Biochemist: The target is a bacteriocin-protection protein of the YdeI/OmpD-associated family, possibly just one domain: MSEDLRFADRGEFRKWLQGNASSDDGVWLIFGKAGGPKTLKASEALEEALCFGWIDGQMQKIDDVSYRKYFSQRRLNSKWSEKNKKLVAELEKRGLMTEHGRSKIEEAKANGQWDAPKAPGITDEDIERIAQILEPYEKAHANFLGMSPSVRKTYTRAYLDAKTDAGREKRLAWMVDRLNRNLKPM

The starting design is a 68-residue minibinder: SEKEALRYVLDVFYDYYGYEFDGEDDESFKKYEKMQEMVKEFYEEHGGELDDDLLFELFLIILFKLFF

Predicted structure:
């Protein structure tokens, strides 16, 4: 049974984690918006959770001025996002990681989840390949070339990550439509 | 599991776009809630069996529906 917990600041949540990090049950943390209860920020909660081998999950609206997010111990075979890898590296530099948190990282390294292959980086050659594919679409092509390097890389990754010809064709149509309107992928 | 599918979609939004749904932004939260419904429906539609290809298809469906 989950309980909704409220912490005024990240130090209170860290203290709670020090006594509860080994719990098999997760908890819901309440986060206040402007006009709502005074609470730590969700980003602060994630940082403290990662220090103890915990992770956030789904979030739910409570009312117009508050919401909640679920926090629980990281599961043995859970995947590690690049975001969370960067966060724990920074938290280690700051001296905030605990042994419980390090233990979860060591487990992920041992079971392959930490080093799981990520998509190869997008190269300038990949971006040029997409530019060539766009050549028949005169307006989309011109707009693509005018996008920032970051935007061009994002369009390129979306296209190249397609696993089927049908998926790839759908992504191309999506790209052409967005680019004809001179829009970013998001 | 459904929770794993949700995490996959959230991770791809972040990894590809640096995008995170924001609980403090009403429009972002509405999209998050709709995304949760879409993940649940897609997961159930496929009998709880989502490989990496289906998970990426789910991500694209959500992207097209919510941001286009």
């Amino acid at each position: 049974m989950s309980e909704d917990l409220r912490f005024a600041d990240r130090g209170e949540f860290r203290k709670w984690l020090q006594g509860n990090a080994s719990s098999d049950d997760g908890v819901w943390l309440i986060f206040g918006k402007a006009g709502g209860p005074k609470t730590l920020k969700a980003s602060e909660a994630l940082e403290e959770a990662l220090c103890f081998g915990w992770i956030d999950g789904q979030m739910q609206k409570i009312d117009d001025v508050s919401y909640r997010k679920y926090f629980s111990q990281r599961r043995l075979n859970s995947k590690w996002s690049e975001k969370n890898k960067k966060l724990v590296a920074e938290l280690e530099k700051r001296g905030l990681m605990t042994e419980h948190g390090r233990s979860k990282i060591e487990e992920a390294k041992a079971n392959g989840q930490w080093d799981a292959p990520k998509a190869p980086g997008i190269t300038d050659e990949d971006i040029e390949r997409i530019a060539q594919i766009l050549e028949p679409y005169e307006k989309a092509h011109a707009n693509f070339l005018g996008m920032s390097p970051s935007v061009r890389k994002t369009y390129t990754r979306a296209y190249l990550d397609a696993k089927t010809d049908a998926g790839r064709e759908k992504r191309l149509a999506w790209m052409v439509d967005r680019l004809n309107r001179n829009l970013k992928p998001m | 599991s459904e929770k794993e599918a949700l995490r996959y979609v959230l991770d791809v939004f972040y990894d590809y776009y640096g995008y995170e749904f924001d609980g403090e932004d009403d429009e972002s939260f509405k999209k998050y809630e709709k995304m949760q419904e879409m993940v649940k429906e897609f997961y159930e539609e496929h009998g709880g069996e989502l490989d990496d290809d289906l998970l990426f298809e789910l991500f694209l469906i959500i992207l097209f529906k919510l941001f286009f």

Where do they meet?

Structural biologist: The binder's first helix runs past target D56, Q58, S81, K83, T154 and M186. Its second lies against the strand carrying M59 to K61, and its third meets D161, R171 and W174. All structures and outcomes here are model-based predictions, untested by experiment.

Biochemist: What does F21R do to the binder?

Structural biologist: It makes a poorer predicted binder. F21, in a loop, only grazes target M59, yet the arginine mutant has no reliable pose. The ring may support the binder's own fold, which a charged side chain would do badly.

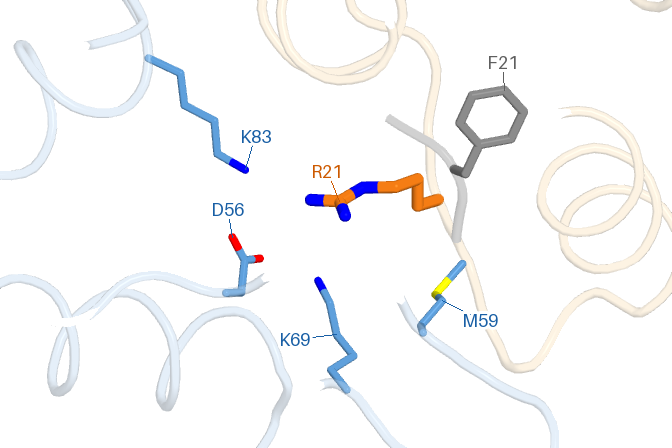
F21R near target D56, M59, K69 and K83, with the mutant laid onto the earlier pose; the old side chain is gray, the new orange and the target's residues blue. In every panel, a dashed line is a polar contact in that particular model; some don't hold up in repeat predictions, and the text doesn't count them.

Biochemist: And D15Y+F68L?

Structural biologist: This mutant is inferior by the score and cannot be placed with confidence. D15, in the first helix, lightly touched target E82 and K83, while the terminal F68 rested on W174 and R178. Either replacement could be responsible, so the start remains the incumbent.

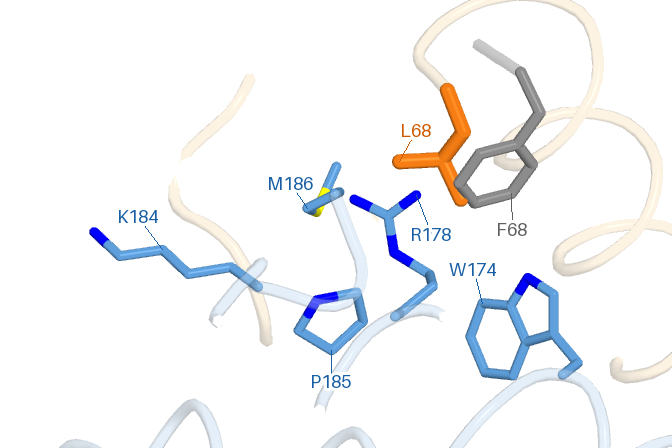
F68L with target W174, R178, K184, P185 and M186.

Biochemist: What about E4D+D11N, both in the first helix?

Structural biologist: The modelled interface improves, and this becomes the incumbent. Position 4 has no steady target contact with either residue, and N11 sits against target S81 just as D11 did. The amide removes a charge while keeping the shape, but the contacts don't explain the gain.

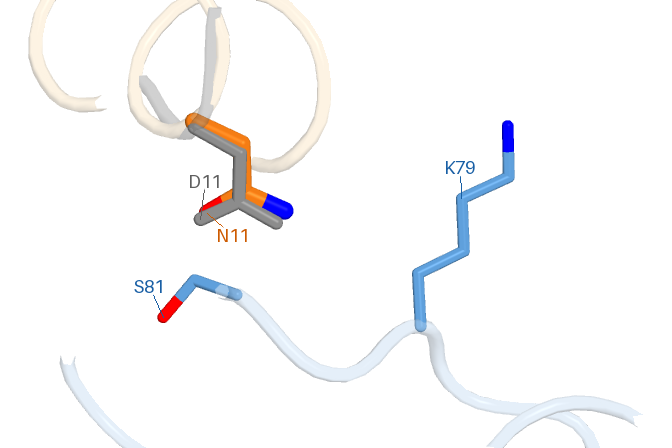
D11N beside target K79 and S81.

Biochemist: How does Y32H fare in the second helix?

Structural biologist: Predicted affinity is lower. Y32 lay against target M59 and hydrogen-bonded to its backbone. The shorter histidine touches Q58 and M59 but lacks that bond. New contacts elsewhere, including one from binder N11 to the target's K79 backbone, apparently don't compensate in this setting.

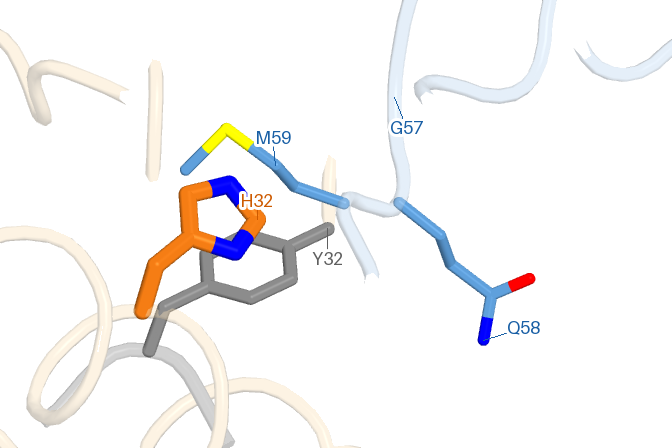
Y32H against target G57, Q58 and M59.

Biochemist: And F56Y in the third helix?

Structural biologist: That is a better predicted binder, and it takes over as incumbent. The ring's contact shifts from target R171 to D161. Only a hydroxyl has been added, so I infer that a polar tip suits the neighbouring carboxylate.

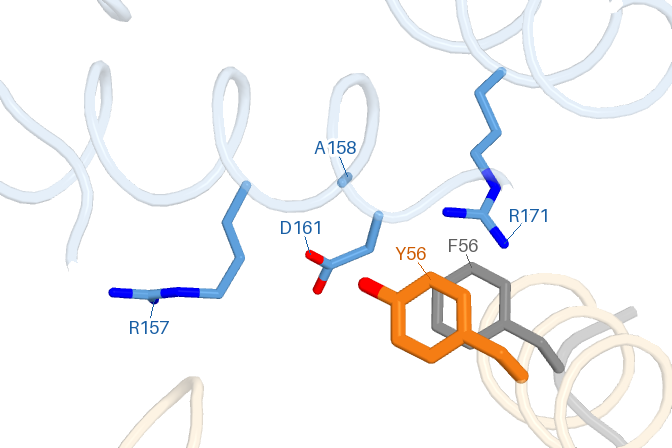
F56Y among target R157, A158, D161 and R171.

Biochemist: What happens with F21I+L63M?

Structural biologist: The modelled interface deteriorates sharply. I21 gives up the loop's faint contact with target M59, while M63, in the third helix, meets M186 as leucine did. Elsewhere, binder Y32 trades its backbone partner M59 for G57, and binder E24 and F29 lose target K33 and Q60. That rearrangement would fit a structural role for F21, though L63M may contribute.

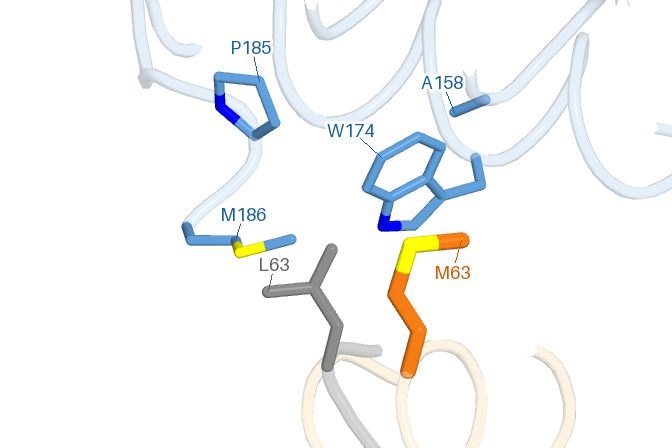
L63M with target A158, W174, P185 and M186.

Biochemist: What does Y14D+Y56F give?

Structural biologist: A much poorer predicted binder. In the first helix, D14 still touches target K83, but offers far less surface than tyrosine and favors a helix less. F56 contacts target D161 and R171 without the hydroxyl that helped earlier. That reversal probably costs something, but I can't apportion the loss.

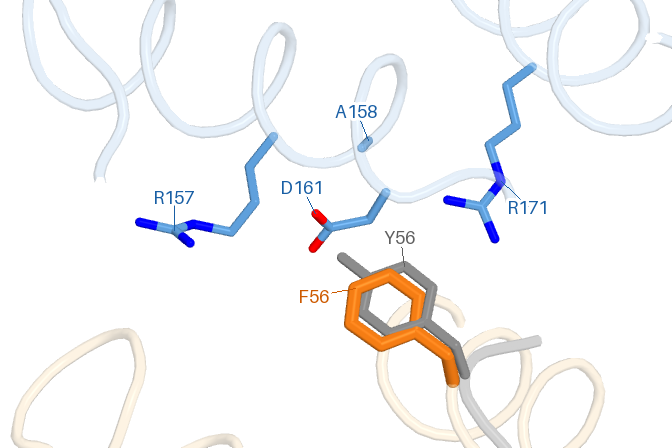
Y56F near target R157, A158, D161 and R171.

Biochemist: And V12A+Y32H?

Structural biologist: It is superior by the score, so both replacements carry forward. Position 12, in the first helix, makes no lasting target contact either way. H32 stays against target M59 without the backbone bond, while binder L6, Y16 and Q36 gain contacts with G57, K118 and Q58. Alanine may stabilize the helix better than valine. But Y56 has also arrived since Y32H was tried alone, so the credit is uncertain.

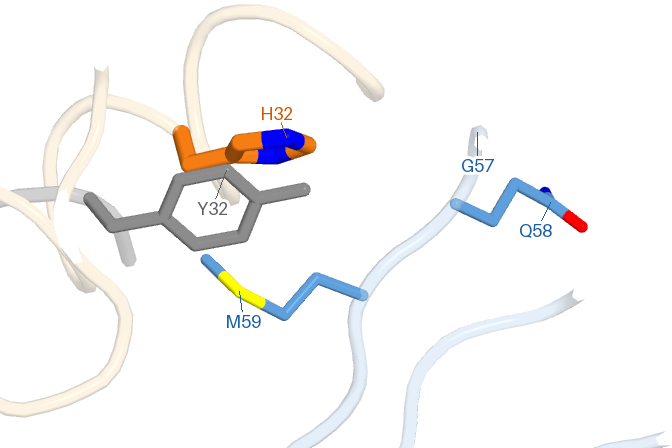
Y32H alongside target G57, Q58 and M59.

Biochemist: What about D4H+Y17I?

Structural biologist: Predicted affinity is far lower. In the incumbent, D4 forms a salt bridge with target R75; histidine loses it and touches K79. Y17, in the same helix, lay against target T154, R157, A158 and M186 and hydrogen-bonded to the A158 backbone. Isoleucine merely brushes T154. Both losses could matter.

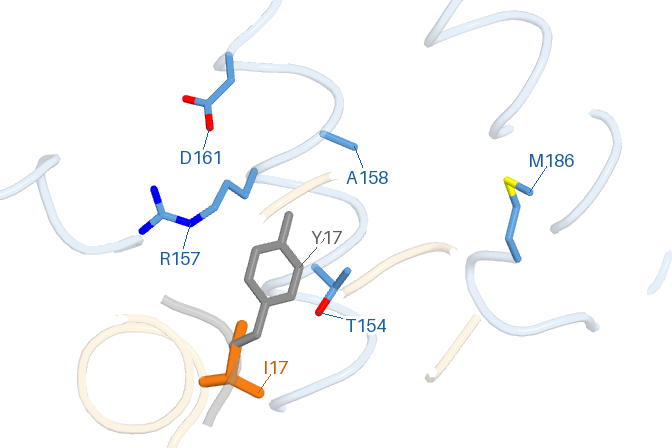
Y17I with target T154, R157, A158, D161 and M186.

Biochemist: How about D15Y+Y16D?

Structural biologist: That is far inferior by the score, with no trustworthy pose. Binder D15 had a salt bridge to target K118 and a hydrogen bond to the E82 backbone. Y16 rested on K118, A119 and R157, bonding to the A119 backbone. Exchanging acid and ring plausibly spoils both fits. Both mutants containing D15Y lack a dependable pose, though neither isolates it.

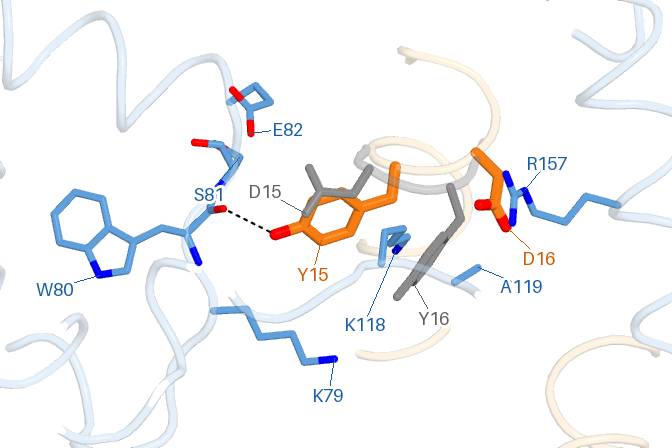
D15Y+Y16D near target K79, W80, S81, E82, K118, A119 and R157.

Biochemist: And Y17L by itself?

Structural biologist: The modelled interface deteriorates greatly. Leucine keeps target T154 and M186 but loses R157, A158 and the backbone hydrogen bond. Binder E57 also loses its salt bridge to target K163. Taken with the isoleucine mutant, this suggests that position 17 needs tyrosine's reach and hydroxyl as well as hydrophobicity.

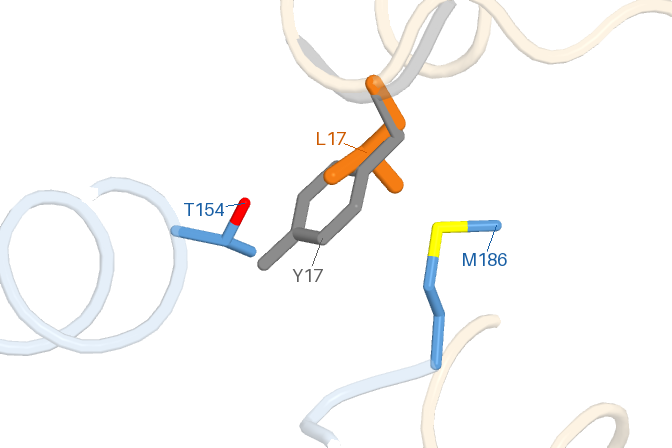
Y17L beside target T154 and M186, with the old binder laid onto the new pose.

Biochemist: What does E20W+F68W do?

Structural biologist: It gives a far poorer predicted binder. E20, in the loop, formed a salt bridge with target K83, whereas tryptophan finds no steady partner. W68 retains target R171 and W174 but loses A158, and binder Y17 lets go of A158 too. The missing charge pair, crowding by the larger terminal ring, or both may be responsible.

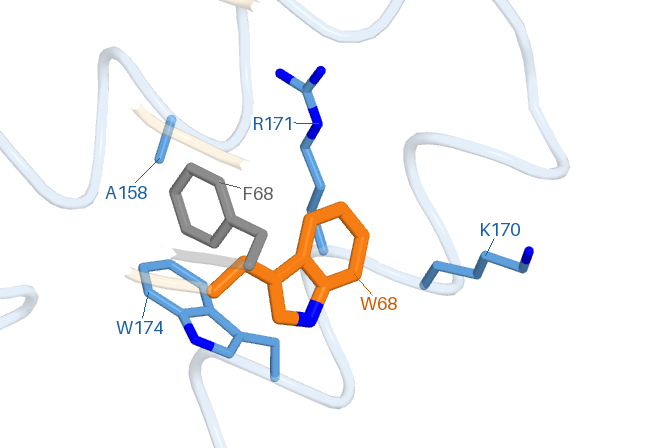
F68W with target A158, K170, R171 and W174.

Biochemist: And L6I+E33M?

Structural biologist: Predicted affinity is lower. I6, in the first helix, touches target G57 and Q58 as leucine did. In the second helix, M33 settles on target Q60, whereas glutamate only skimmed K61. Binder E57 loses its bridge to target K163, but other contacts appear, so the cause is unclear.

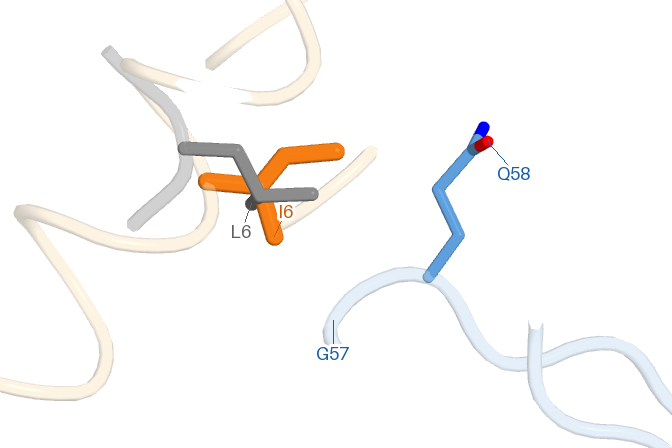
L6I against target G57 and Q58.

Biochemist: What about D15E?

Structural biologist: The mutant is markedly inferior by the score. Glutamate preserves the target K118 salt bridge and E82 backbone bond but no longer rests on S81. Binder Y17 also loses its hold on target A158. I infer that the extra methylene displaces this end of the helix, so length matters here even when charge is kept.

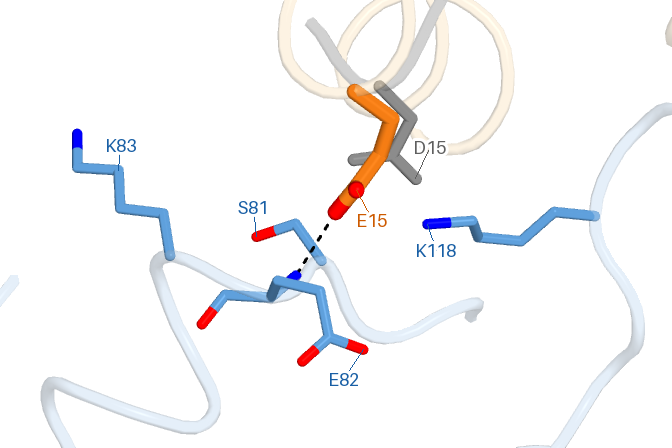
D15E among target S81, E82, K83 and K118.

Biochemist: How does E24M+Q36E compare?

Structural biologist: Predicted affinity is about the same, and the incumbent stays. In the loop, M24 lies against target K33 and Y67, which glutamate scarcely reached. In the second helix, E36 keeps glutamine's contact with target Q58 and its bond to the M59 backbone. The added packing brings no evident net benefit.

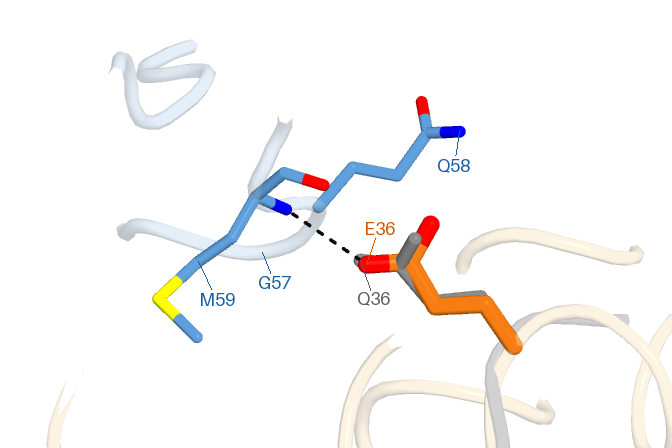
Q36E with target G57, Q58 and M59.

Biochemist: And Y14E+F68L?

Structural biologist: The modelled interface improves, making this the incumbent. Position 14 exchanges packing against target K83 for a hydrogen bond to S81. Glutamate reaches farther and favors a helix more than the aspartate tried earlier, which may matter. L68 keeps target W174 but releases A158 and R171. Neither replacement is isolated, though F68L is evidently tolerable here, which casts more suspicion on its earlier partner, D15Y.

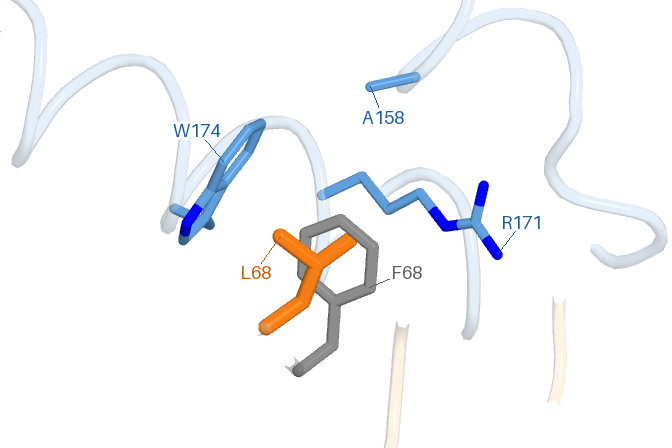
F68L near target A158, R171 and W174.

Biochemist: What does E33H do?

Structural biologist: The modelled interface is essentially unchanged in quality, so the incumbent stands. Glutamate had only a glancing contact with target K61, and histidine has no consistent one. Binder Y17 regains target R157 without apparent benefit. Position 33 seems peripheral.

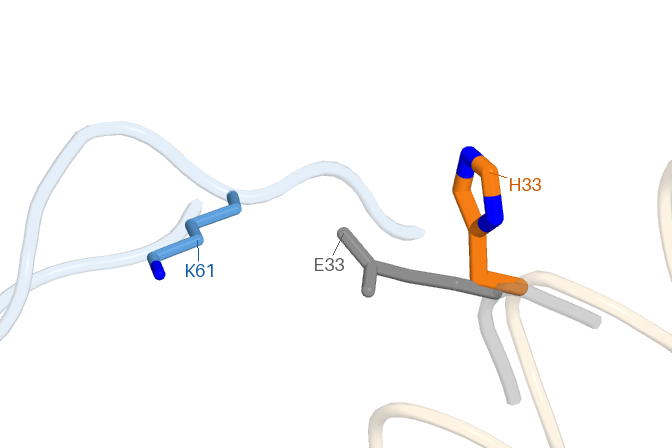
E33H beside target K61.

Biochemist: And F29M+D52E?

Structural biologist: It is level by the score and isn't carried forward. M29, in the second helix, covers target M59, Q60, K61 and Y67 just as phenylalanine did. E52, in the third, preserves the salt bridge to target K79. Some contacts come and go elsewhere, but these positions appear to accept similar chemistry in a different shape.

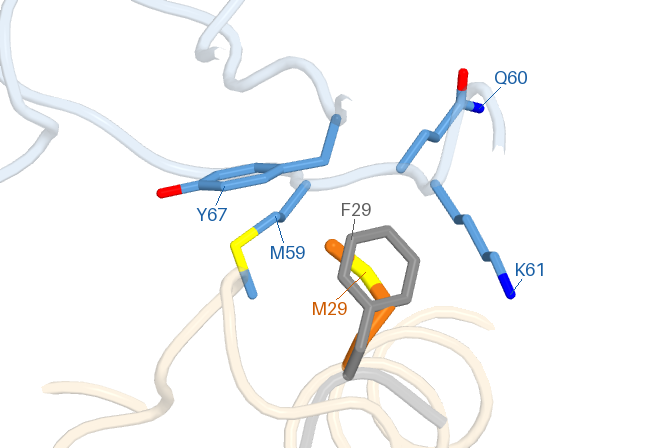
F29M against target M59, Q60, K61 and Y67.

Biochemist: Which design is best overall?

Structural biologist: The one carrying E4D+D11N+V12A+Y14E+Y32H+F56Y+F68L. It is a much better predicted binder than the start, with a confidently modelled interface: SEKDALRYVLNAFEDYYGYEFDGEDDESFKKHEKMQEMVKEFYEEHGGELDDDLLYELFLIILFKLFL

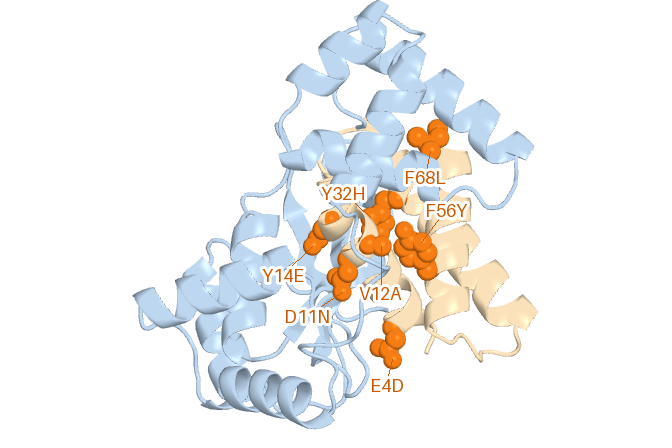
The whole final complex, with the target pale blue, the binder pale orange and side chains that differ from the start as orange spheres.

Biochemist: So what does this target want from a binder?

Structural biologist: The predictions favor a first helix with closely fitted side chains. The clearest cases are tyrosine at 17, against target T154, A158 and M186, and a short aspartate at 15, by S81, E82 and K118. Binder Y16 adds packing and a backbone bond at target A119, while N11 and E14 hydrogen-bond to the K79 backbone and S81, respectively. In the third helix, tyrosine is favored at 56, and in the final model it hydrogen-bonds to target D161.

Around these, the models pair binder D4, E20, D26 and D52 with target R75, K83, K33 and K79, respectively, and binder R7 with target D56. Hydrophobic side chains at binder 13, 63 and 67 surround target M186. Phenylalanine or methionine at 29 covers the M59 strand, and leucine at 68 suffices for W174.

The predictions argue against aliphatic residues at 17, a longer side chain at 15, and replacing F21, despite its faint contact. Less certainly, since they came in pairs, they discourage aspartate at 14 or 16 and tryptophan at 20 or 68. Binder positions 24, 33 and 36 look more forgiving, but the replacements tried there bring no predicted gain.